Substitutions in a nanobody against a MerR-type helix-turn-helix protein

The target, an HTH merR-type domain-containing protein from Salipiger pallidus: MIAPATPTERYQTISKVAEQLQYPPHILRFWESKFPFLTPVQRAGGRRYYRREDIALLQVVAYLLHEKGPTLKAVQSRYKDLGKRNFLR

The starting nanobody: EVQLQESGGGLVQAGGSLRLSCAASGSIANAAILGWYRQAPGKQREVVAVIYSRGSTDYVDSVKGRFTISRDNAKNTVYLQMNSLKPEDTAVYYCNVFTRGGTPYEEWGKGTLVTVSS

Predicted structure:
């Protein structure tokens, strides 16, 4: 259970993440539906919250899709082959 | 600012095909994401297909193998080829362009209705 009122602000809303990454929220949600390793915390009402590592994963996904041109399947395969730590490198 | 206009919608029987076009008033060559979305009556708008800036494509699972998104930068046009249409594909289809950079922006078309009868 992770509440939005945590004292450290370790979690950000989809709106803030979308602004930070410069992608629309609906694209972030689409990526989450395609990449099982993207698992942000959901609260009552379905609102999504993102930890620092979730944001980092989204940044790597965006880089690979925008700069390298792989399919979503290729990005997922890279994650499976490398693991979370090495994928973020 | 780019304006988008969809065309090619209509009534088609299940199993049939349609090709949607989305004409842009300006260049789409630098778009970060070009996409087709749809909204069925009483439902939320959903992603159907996208093209990323380097040319890779993605689709919602329900249309994979049946729909193909493509682009023609010289004509500033995005296409959606829809084959093996099902009644569940009935919706208003919208074109979308998203551009990143200093001031990111997003633009939507007005939509084109696709009705698939069984």
């Amino acid at each position: 259970m992770i509440a939005p009122a945590t004292p450290t602000e370790r979690y950000q809303t989809i709106s803030k993440v979308a602004e930070q990454l410069q992608y629309p929220p609906h694209i972030l949600r689409f990526w989450e539906s395609k990449f099982p390793f993207l698992t942000p915390v959901q609260r009552a009402g379905g609102r999504r919250y993102y930890r620092r590592e979730d944001i980092a994963l989204l940044q790597v996904v965006a880089y690979l899709l925008h700069e390298k041109g792989p399919t979503l399947k290729a990005v997922q395969s890279r994650y499976k082959d490398l693991g979370k730590r090495n994928f973020l490198r | 600012e780019v304006q988008l206009q969809e065309s090619g919608g209509g009534l088609v029987q299940a199993g049939g095909s349609l090709r949607l076009s989305c004409a842009a008033s300006g260049s789409i060559a630098n778009a970060a994401i070009l996409g087709w979305y749809r909204q069925a009556p009483g439902k939320q708008r959903e992603v159907v297909a996208v093209i990323y800036s380097r040319g890779s494509t993605d689709y919602v699972d329900s249309v994979k193998g049946r729909f193909t998104i493509s682009r023609d930068n010289a004509k500033n046009t995005v296409y959606l080829q829809m084959n093996s249409l099902k009644p569940e594909d009935t919706a208003v289809y919208y074109c979308n362009v998203f551009t990143r950079g200093g001031t990111p922006y997003e633009e939507w078309g007005k939509g084109t209705l696709v009705t698939v009868s069984s």

Both chains are numbered sequentially, without antibody-specific numbering. Every structure and binding effect described here is a computational prediction, not a measurement.

The site has two main parts. The target's stretch from Leu21 to Lys34 meets the nanobody's CDR3, CDR1 and framework, while CDR2 reaches from the target's Phe30 and Trp31 across to a helix end and loop at Leu65 to Leu72. Each mutant is made from, and compared with, the best design so far, called the reference. Its substitutions are carried forward only if it improves on that design.

1. With G101K in the binder, predicted affinity holds about level. Gly101 in CDR3 hydrogen-bonds through its backbone to the target's Gln22, whereas lysine makes no steady contact. That bond appears dispensable, but nothing is gained, and the starting design remains the reference.

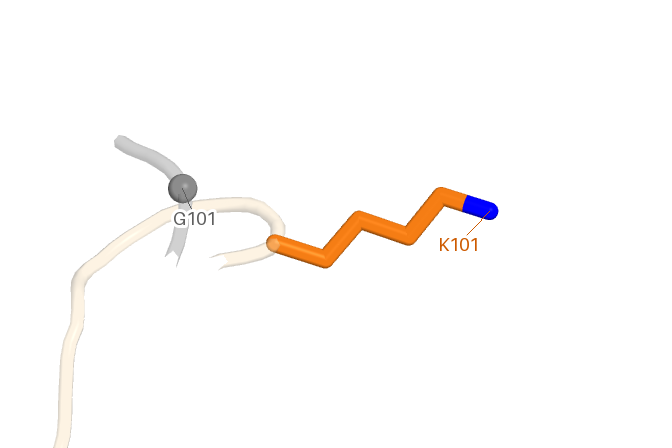
G101K has no target residue near enough to draw; in all close-ups the old side chain is gray, the new one orange and the target's residues blue. Here and below, any dashes link polar atoms that lie close in one sampled model; the text counts only contacts that most of the models share.

2. The G101L/P104D mutant is predicted to lose affinity. Both CDR3 positions originally touch the target's Gln22, and the mutant cannot be placed with confidence. Exchanging a flexible glycine and a rigid proline together may reshape the loop, though their effects cannot be separated.

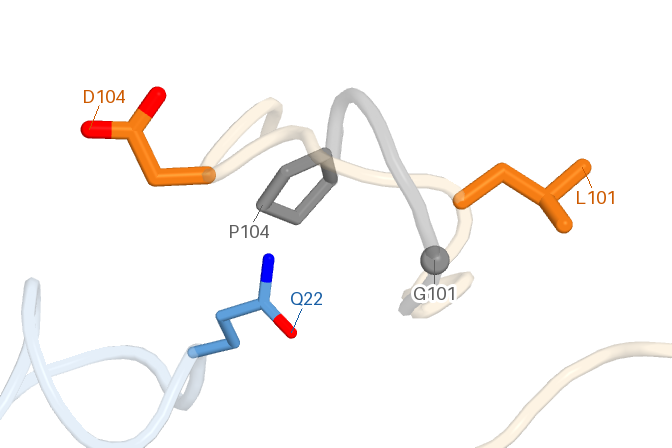
G101L/P104D beside the target's Gln22, with the mutant laid onto the reference pose.

3. The modelled interface after Y52R/P104R is plausibly less stable. Tyr52 in CDR2 hydrogen-bonds to the target's Trp31 and packs against it and Leu65, while Pro104 rests on Gln22. No reliable pose emerges. A charged, flexible arginine seems a poor substitute for a ring on this hydrophobic patch, but losing the proline may also count.

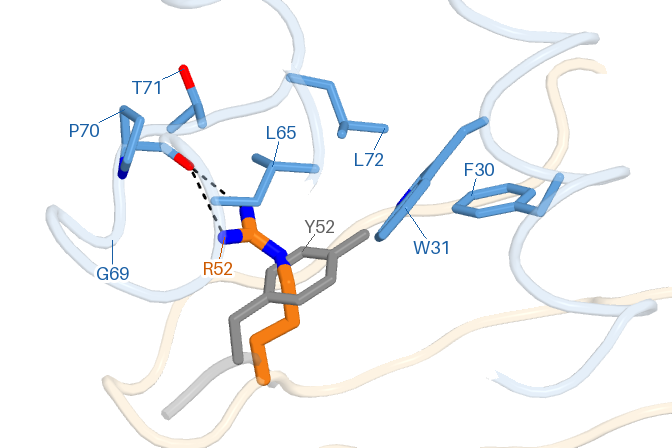
Y52R among the target's Phe30, Trp31, Leu65 and Leu72.

4. When V50Q/R100E goes into the binder, predicted affinity falls sharply. Val50 in CDR2 only grazes the target's Ile27 and Phe30, but Arg100 in CDR3 hydrogen-bonds to the backbone of Leu21 and Gln22 and lies against Tyr23. The mutant's placement is uncertain. Glutamate cannot donate hydrogen bonds to backbone carbonyls as arginine can, and glutamine may add a polar group where none is wanted.

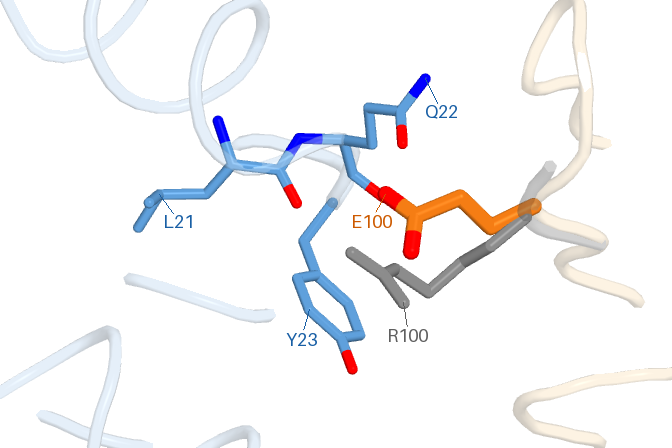
R100E near the target's Leu21, Gln22 and Tyr23, with the mutant laid onto the reference pose.

5. R54Y/F98H is expected to lose affinity. Arg54 in CDR2 lies along the target's His66, Glu67 and Gly69, and Phe98 in CDR3 covers Gln22, Tyr23 and Pro24. The mutant has no dependable pose. It removes a positive charge beside a glutamate and makes a packing ring smaller and more polar, and either could be costly.

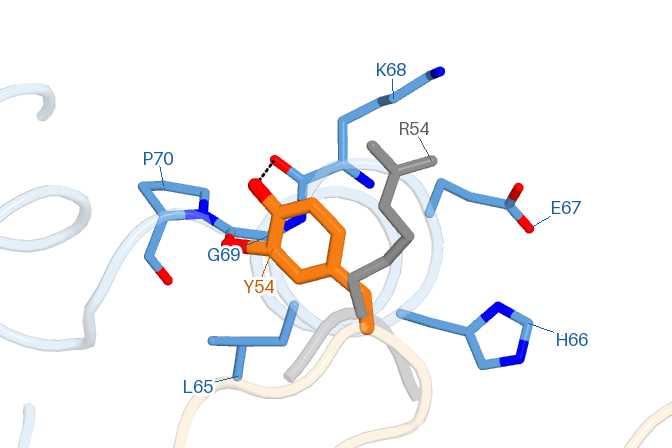
R54Y beside the target's Leu65 to Pro70.

6. After S53Q/R100Y, the computed interface is plausibly less stable. Ser53 in CDR2 hydrogen-bonds to the target's His66, and Arg100 holds the backbone of Leu21 and Gln22. Glutamine is longer than serine and tyrosine lacks arginine's array of donors, so both contacts may suffer, but the pose is too uncertain to tell.

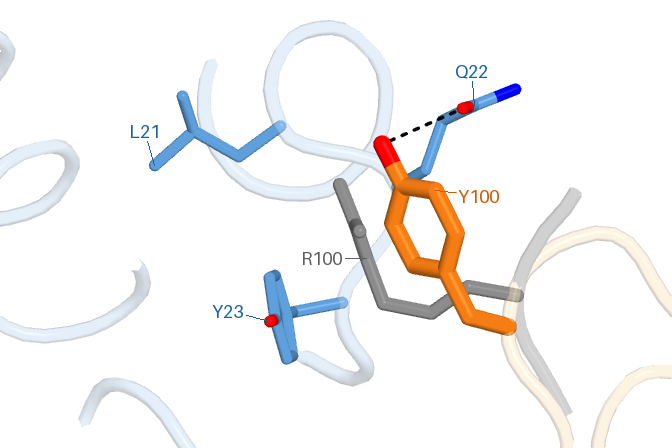
R100Y with the target's Leu21, Gln22 and Tyr23.

7. Putting F98V/R100L into CDR3 lowers predicted affinity. Both original side chains pack on the target's Tyr23, and without them no convincing complex forms in the model. Valine offers less surface than phenylalanine, and leucine's side chain cannot hydrogen-bond, so hydrophobic character alone seems insufficient here.

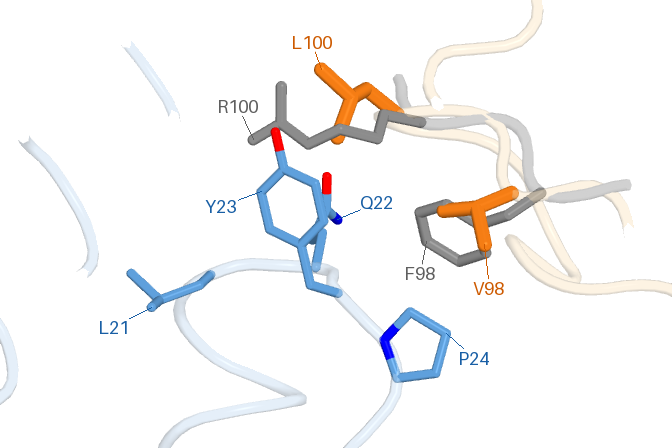
F98V/R100L facing the target's Leu21 to Pro24.

8. The R100I mutant is predicted to lose affinity. Its pose is also unresolved, but this time the loss belongs to position 100 alone. Isoleucine is short, branched and nonpolar, which suggests that arginine's reach and its bonds to the target's Leu21 and Gln22 backbone are what matter.

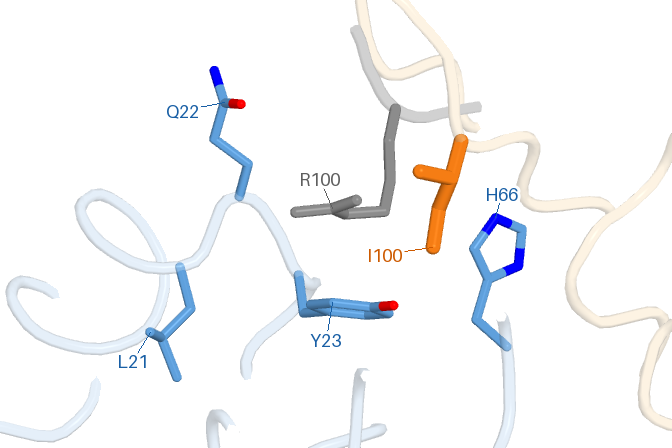
R100I near the target's Leu21, Gln22, Tyr23 and His66.

9. The modelled interface after S53Y/D58A is plausibly more stable. In CDR2, Tyr53 trades serine's hydrogen bond to the target's His66 for packing against it, and Ala58 keeps aspartate's contacts with Phe30 and Leu72. The binder's Ser56 also gains packing on Gly69, and Arg100 on Gln22. A broader ring and one less charge against a hydrophobic patch could both help. This mutant becomes the reference.

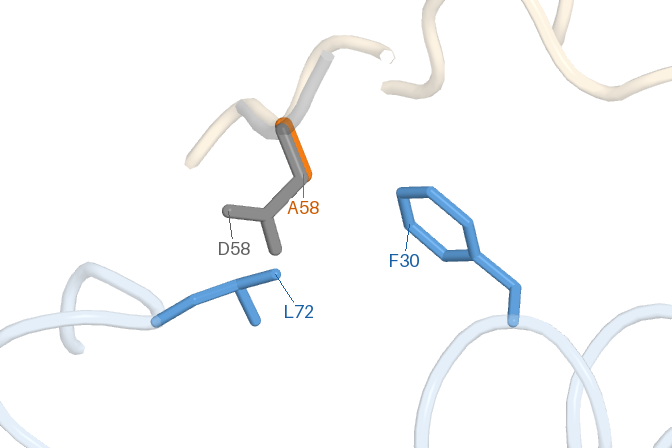
D58A against the target's Phe30 and Leu72.

10. With A32V/R100L, predicted affinity drops steeply. Ala32 in CDR1 just brushes the target's Tyr23 and His66, and the mutant finds no trustworthy pose. Losing Arg100's backbone hydrogen bonds fits the earlier results, although the bulkier valine could also crowd its neighbors.

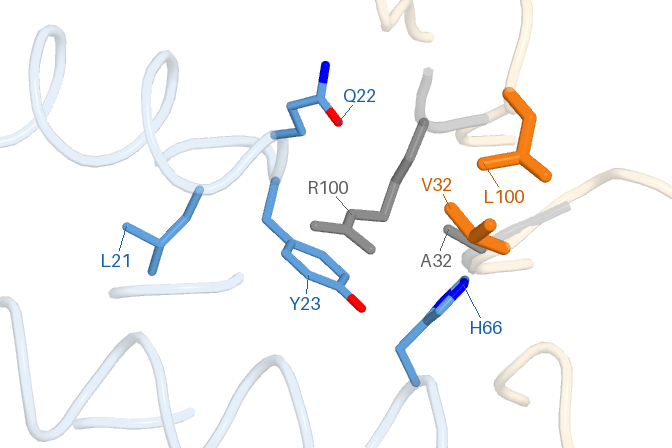
A32V/R100L near the target's Leu21, Gln22, Tyr23 and His66, with the mutant laid onto the reference pose.

11. Y52N is expected to lose much of the reference's affinity. Tyr52 here hydrogen-bonds to the target's Trp31 and packs on Trp31, Leu65 and Leu72; with asparagine, the binder cannot be positioned reliably. The amide is probably too short and polar to fill this space, and together with the arginine mutant it points to a need for the ring.

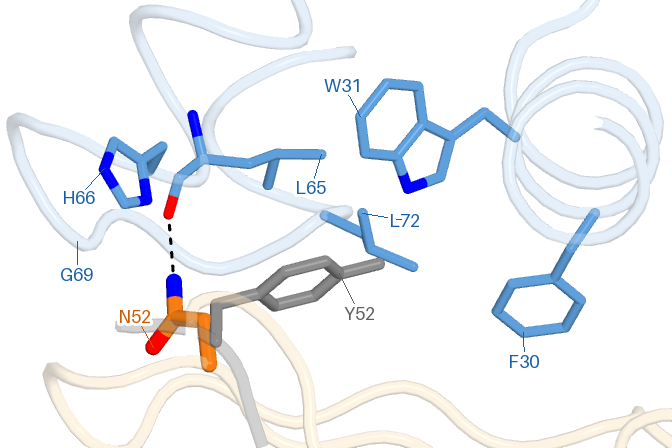
Y52N among the target's Phe30, Trp31, Leu65 and Leu72.

12. After S56T, the computed interface is plausibly far more stable. Ser56 in CDR2 touches the target's Gly69 and hydrogen-bonds to the Pro70 backbone. Threonine bonds to the backbone of both and packs on Leu65, Pro70 and Thr71. Its extra methyl probably adds surface while steadying the hydroxyl against the loop. S56T joins the reference.

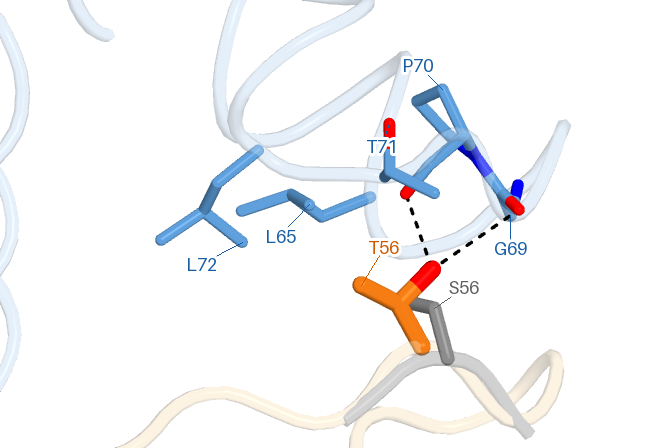
S56T against the target's Leu65 and Gly69 to Leu72.

13. When Y53S/R100K is introduced, predicted affinity falls a long way. Ser53 scarcely reaches the target's His66. Lys100 keeps the bond to the Leu21 backbone and the packing on Tyr23, but lets go of Gln22. The binder's Phe98 and Gly101 lose Gln22 too, and Thr56 loses Leu65. Lysine seems unable to bridge as arginine does, though the missing ring may share the blame.

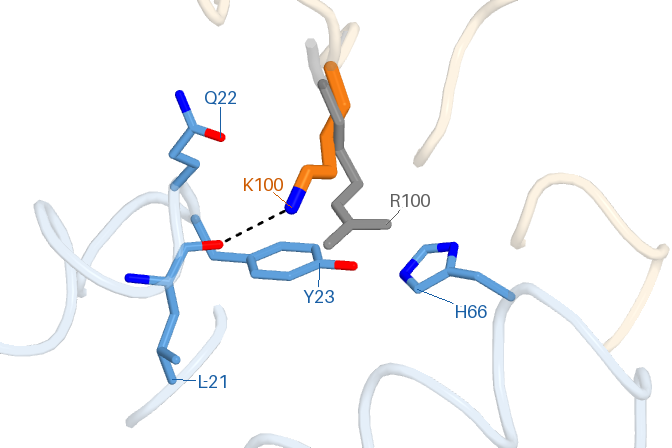
R100K with the target's Leu21, Gln22, Tyr23 and His66.

14. The G101K/Y105R mutant is predicted to gain affinity. Neither new CDR3 side chain touches the target steadily, nor did Tyr105. The bond from Gly101 to the target's Gln22 goes, as does the packing of Phe98 and Arg100 on Gln22 and of Thr56 on Leu65, so the contacts do not explain the gain. G101K alone was neutral, but in a different background, so Y105R cannot take sole credit. Both enter the reference.

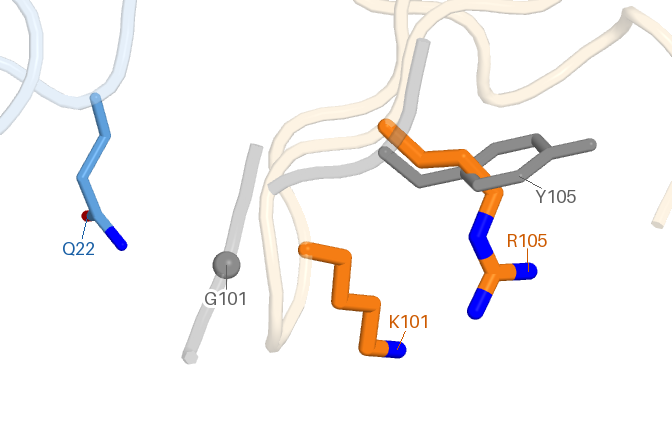
G101K/Y105R with the target's Gln22.

15. The modelled interface after R54D is plausibly much less stable. Arg54 now hydrogen-bonds to the backbone of the target's Glu67 and packs along Glu67, Lys68 and Gly69. Aspartate leaves the pose in doubt. It lacks the length and the donors, and its charge probably suits neither Glu67 nor the carbonyls exposed at the helix end.

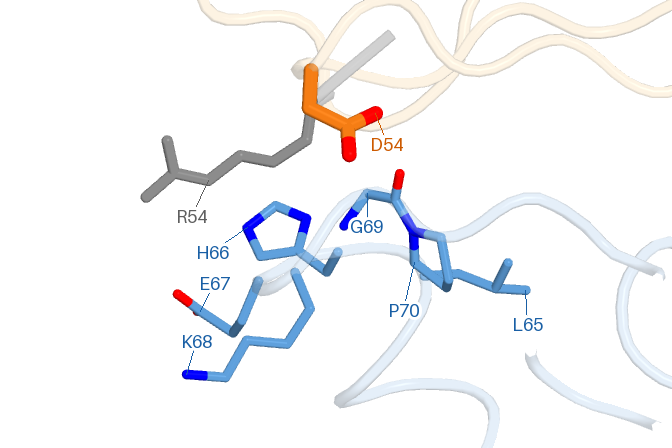
R54D beside the target's Leu65 to Pro70, with the mutant laid onto the reference pose.

16. Putting R100Y/P104S into the binder reduces predicted affinity greatly. Tyr100 packs on the target's Gln22 and Tyr23, and Ser104 keeps proline's contact with Gln22, but the hydrogen bonds to the Leu21 and Gln22 backbone disappear. Packing apparently cannot replace them, although serine may also loosen CDR3.

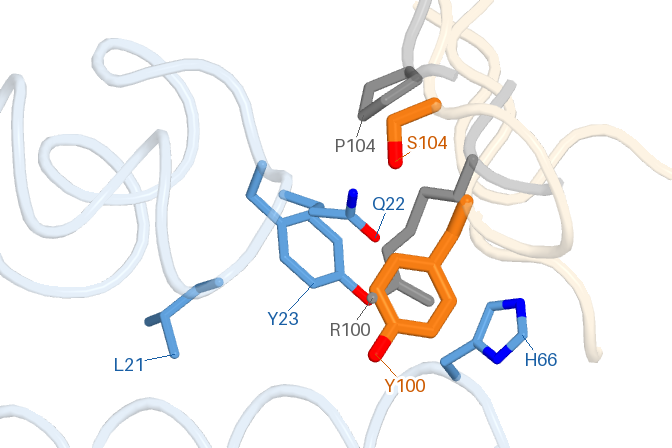
R100Y/P104S near the target's Leu21, Gln22, Tyr23 and His66.

17. Y53D is expected to lose a great deal of affinity. Asp53 still packs on the target's His66 and even adds a hydrogen bond to it. The ring's broad surface is probably worth more than that bond, and partly burying a carboxylate may carry its own cost.

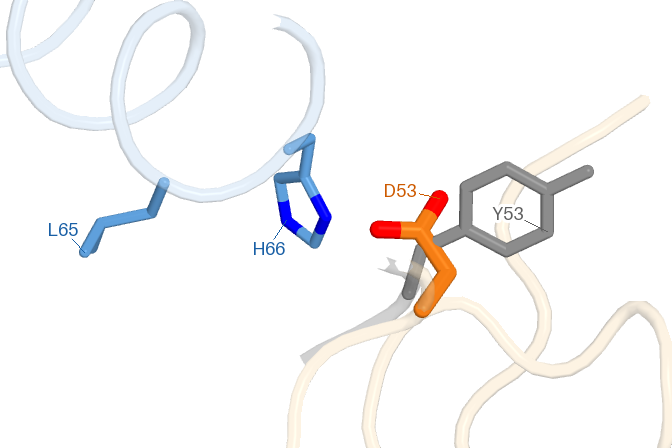
Y53D beside the target's Leu65 and His66.

18. After T56S, the computed interface is plausibly far less stable. Serine keeps the hydrogen bond to the target's Pro70 backbone, but loses the bond to Gly69 and packs there instead of on Pro70. This reversal mirrors mutant 12, so the methyl group appears important in both backgrounds.

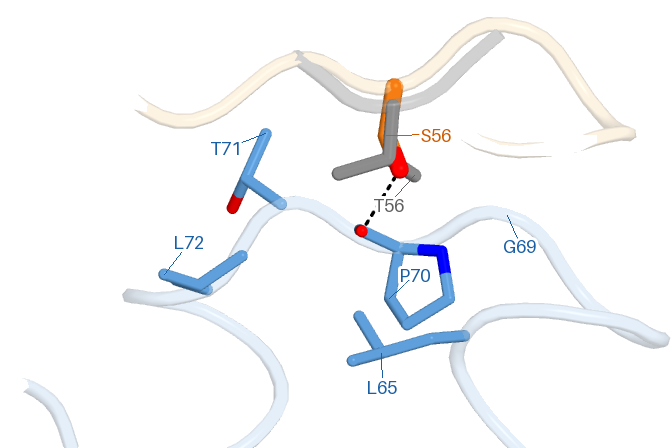
T56S against the target's Leu65 and Gly69 to Leu72.

19. With Y53S/R54H, predicted affinity falls markedly. Ser53 hydrogen-bonds to the target's His66, including its backbone, and His54 bonds to the backbone of His66 and Glu67 and packs on both. Gone are the tyrosine's packing and arginine's reach to Lys68 and Gly69. The new polar contacts seem not to repay the lost surface, though the two substitutions cannot be weighed separately.

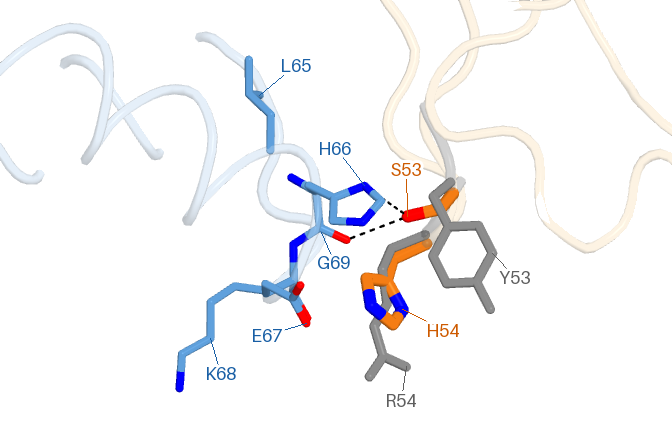
Y53S/R54H along the target's Leu65 to Gly69.

The best design is mutant 14, which carries S53Y/S56T/D58A/G101K/Y105R. It is predicted to bind far better than the starting nanobody, and its interface is modelled with confidence.

Its sequence: EVQLQESGGGLVQAGGSLRLSCAASGSIANAAILGWYRQAPGKQREVVAVIYYRGTTAYVDSVKGRFTISRDNAKNTVYLQMNSLKPEDTAVYYCNVFTRKGTPREEWGKGTLVTVSS

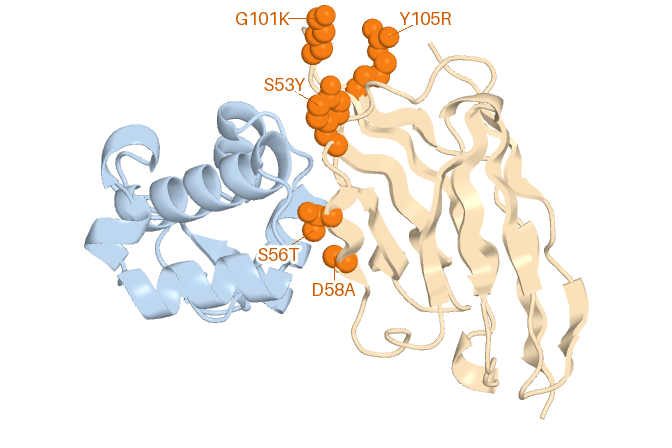
The whole final complex, with the target pale blue, the binder pale orange and the side chains that differ from the start as orange spheres.

Against this target, the predictions favor a CDR2 that combines aromatic packing with hydrogen bonds to backbone. They call for tyrosine at 52 against the target's Trp31 and Leu65, tyrosine at 53 on His66, arginine at 54 along Glu67 to Gly69, and threonine at 56 on Gly69 and Pro70. Alanine at 58 suits Phe30 and Leu72, though it was only tested alongside Tyr53.

In CDR3 they favor arginine at 100, bonded to the backbone of the target's Leu21 and Gln22; every mutant replacing it fared worse. Phe98 and Pro104 seem worth keeping, but were only changed in pairs, and Lys101 with Arg105 helps for no visible reason. The binder's Ile33, Tyr37, Val47, Tyr59, Asp61 and Glu106 complete the interface, including a salt bridge from Asp61 to the target's Lys34, and were never varied. The predictions argue against aspartate at 53 or 54, serine at 56, and trading either tyrosine for a small polar side chain, even at 53, where doing so adds a hydrogen bond.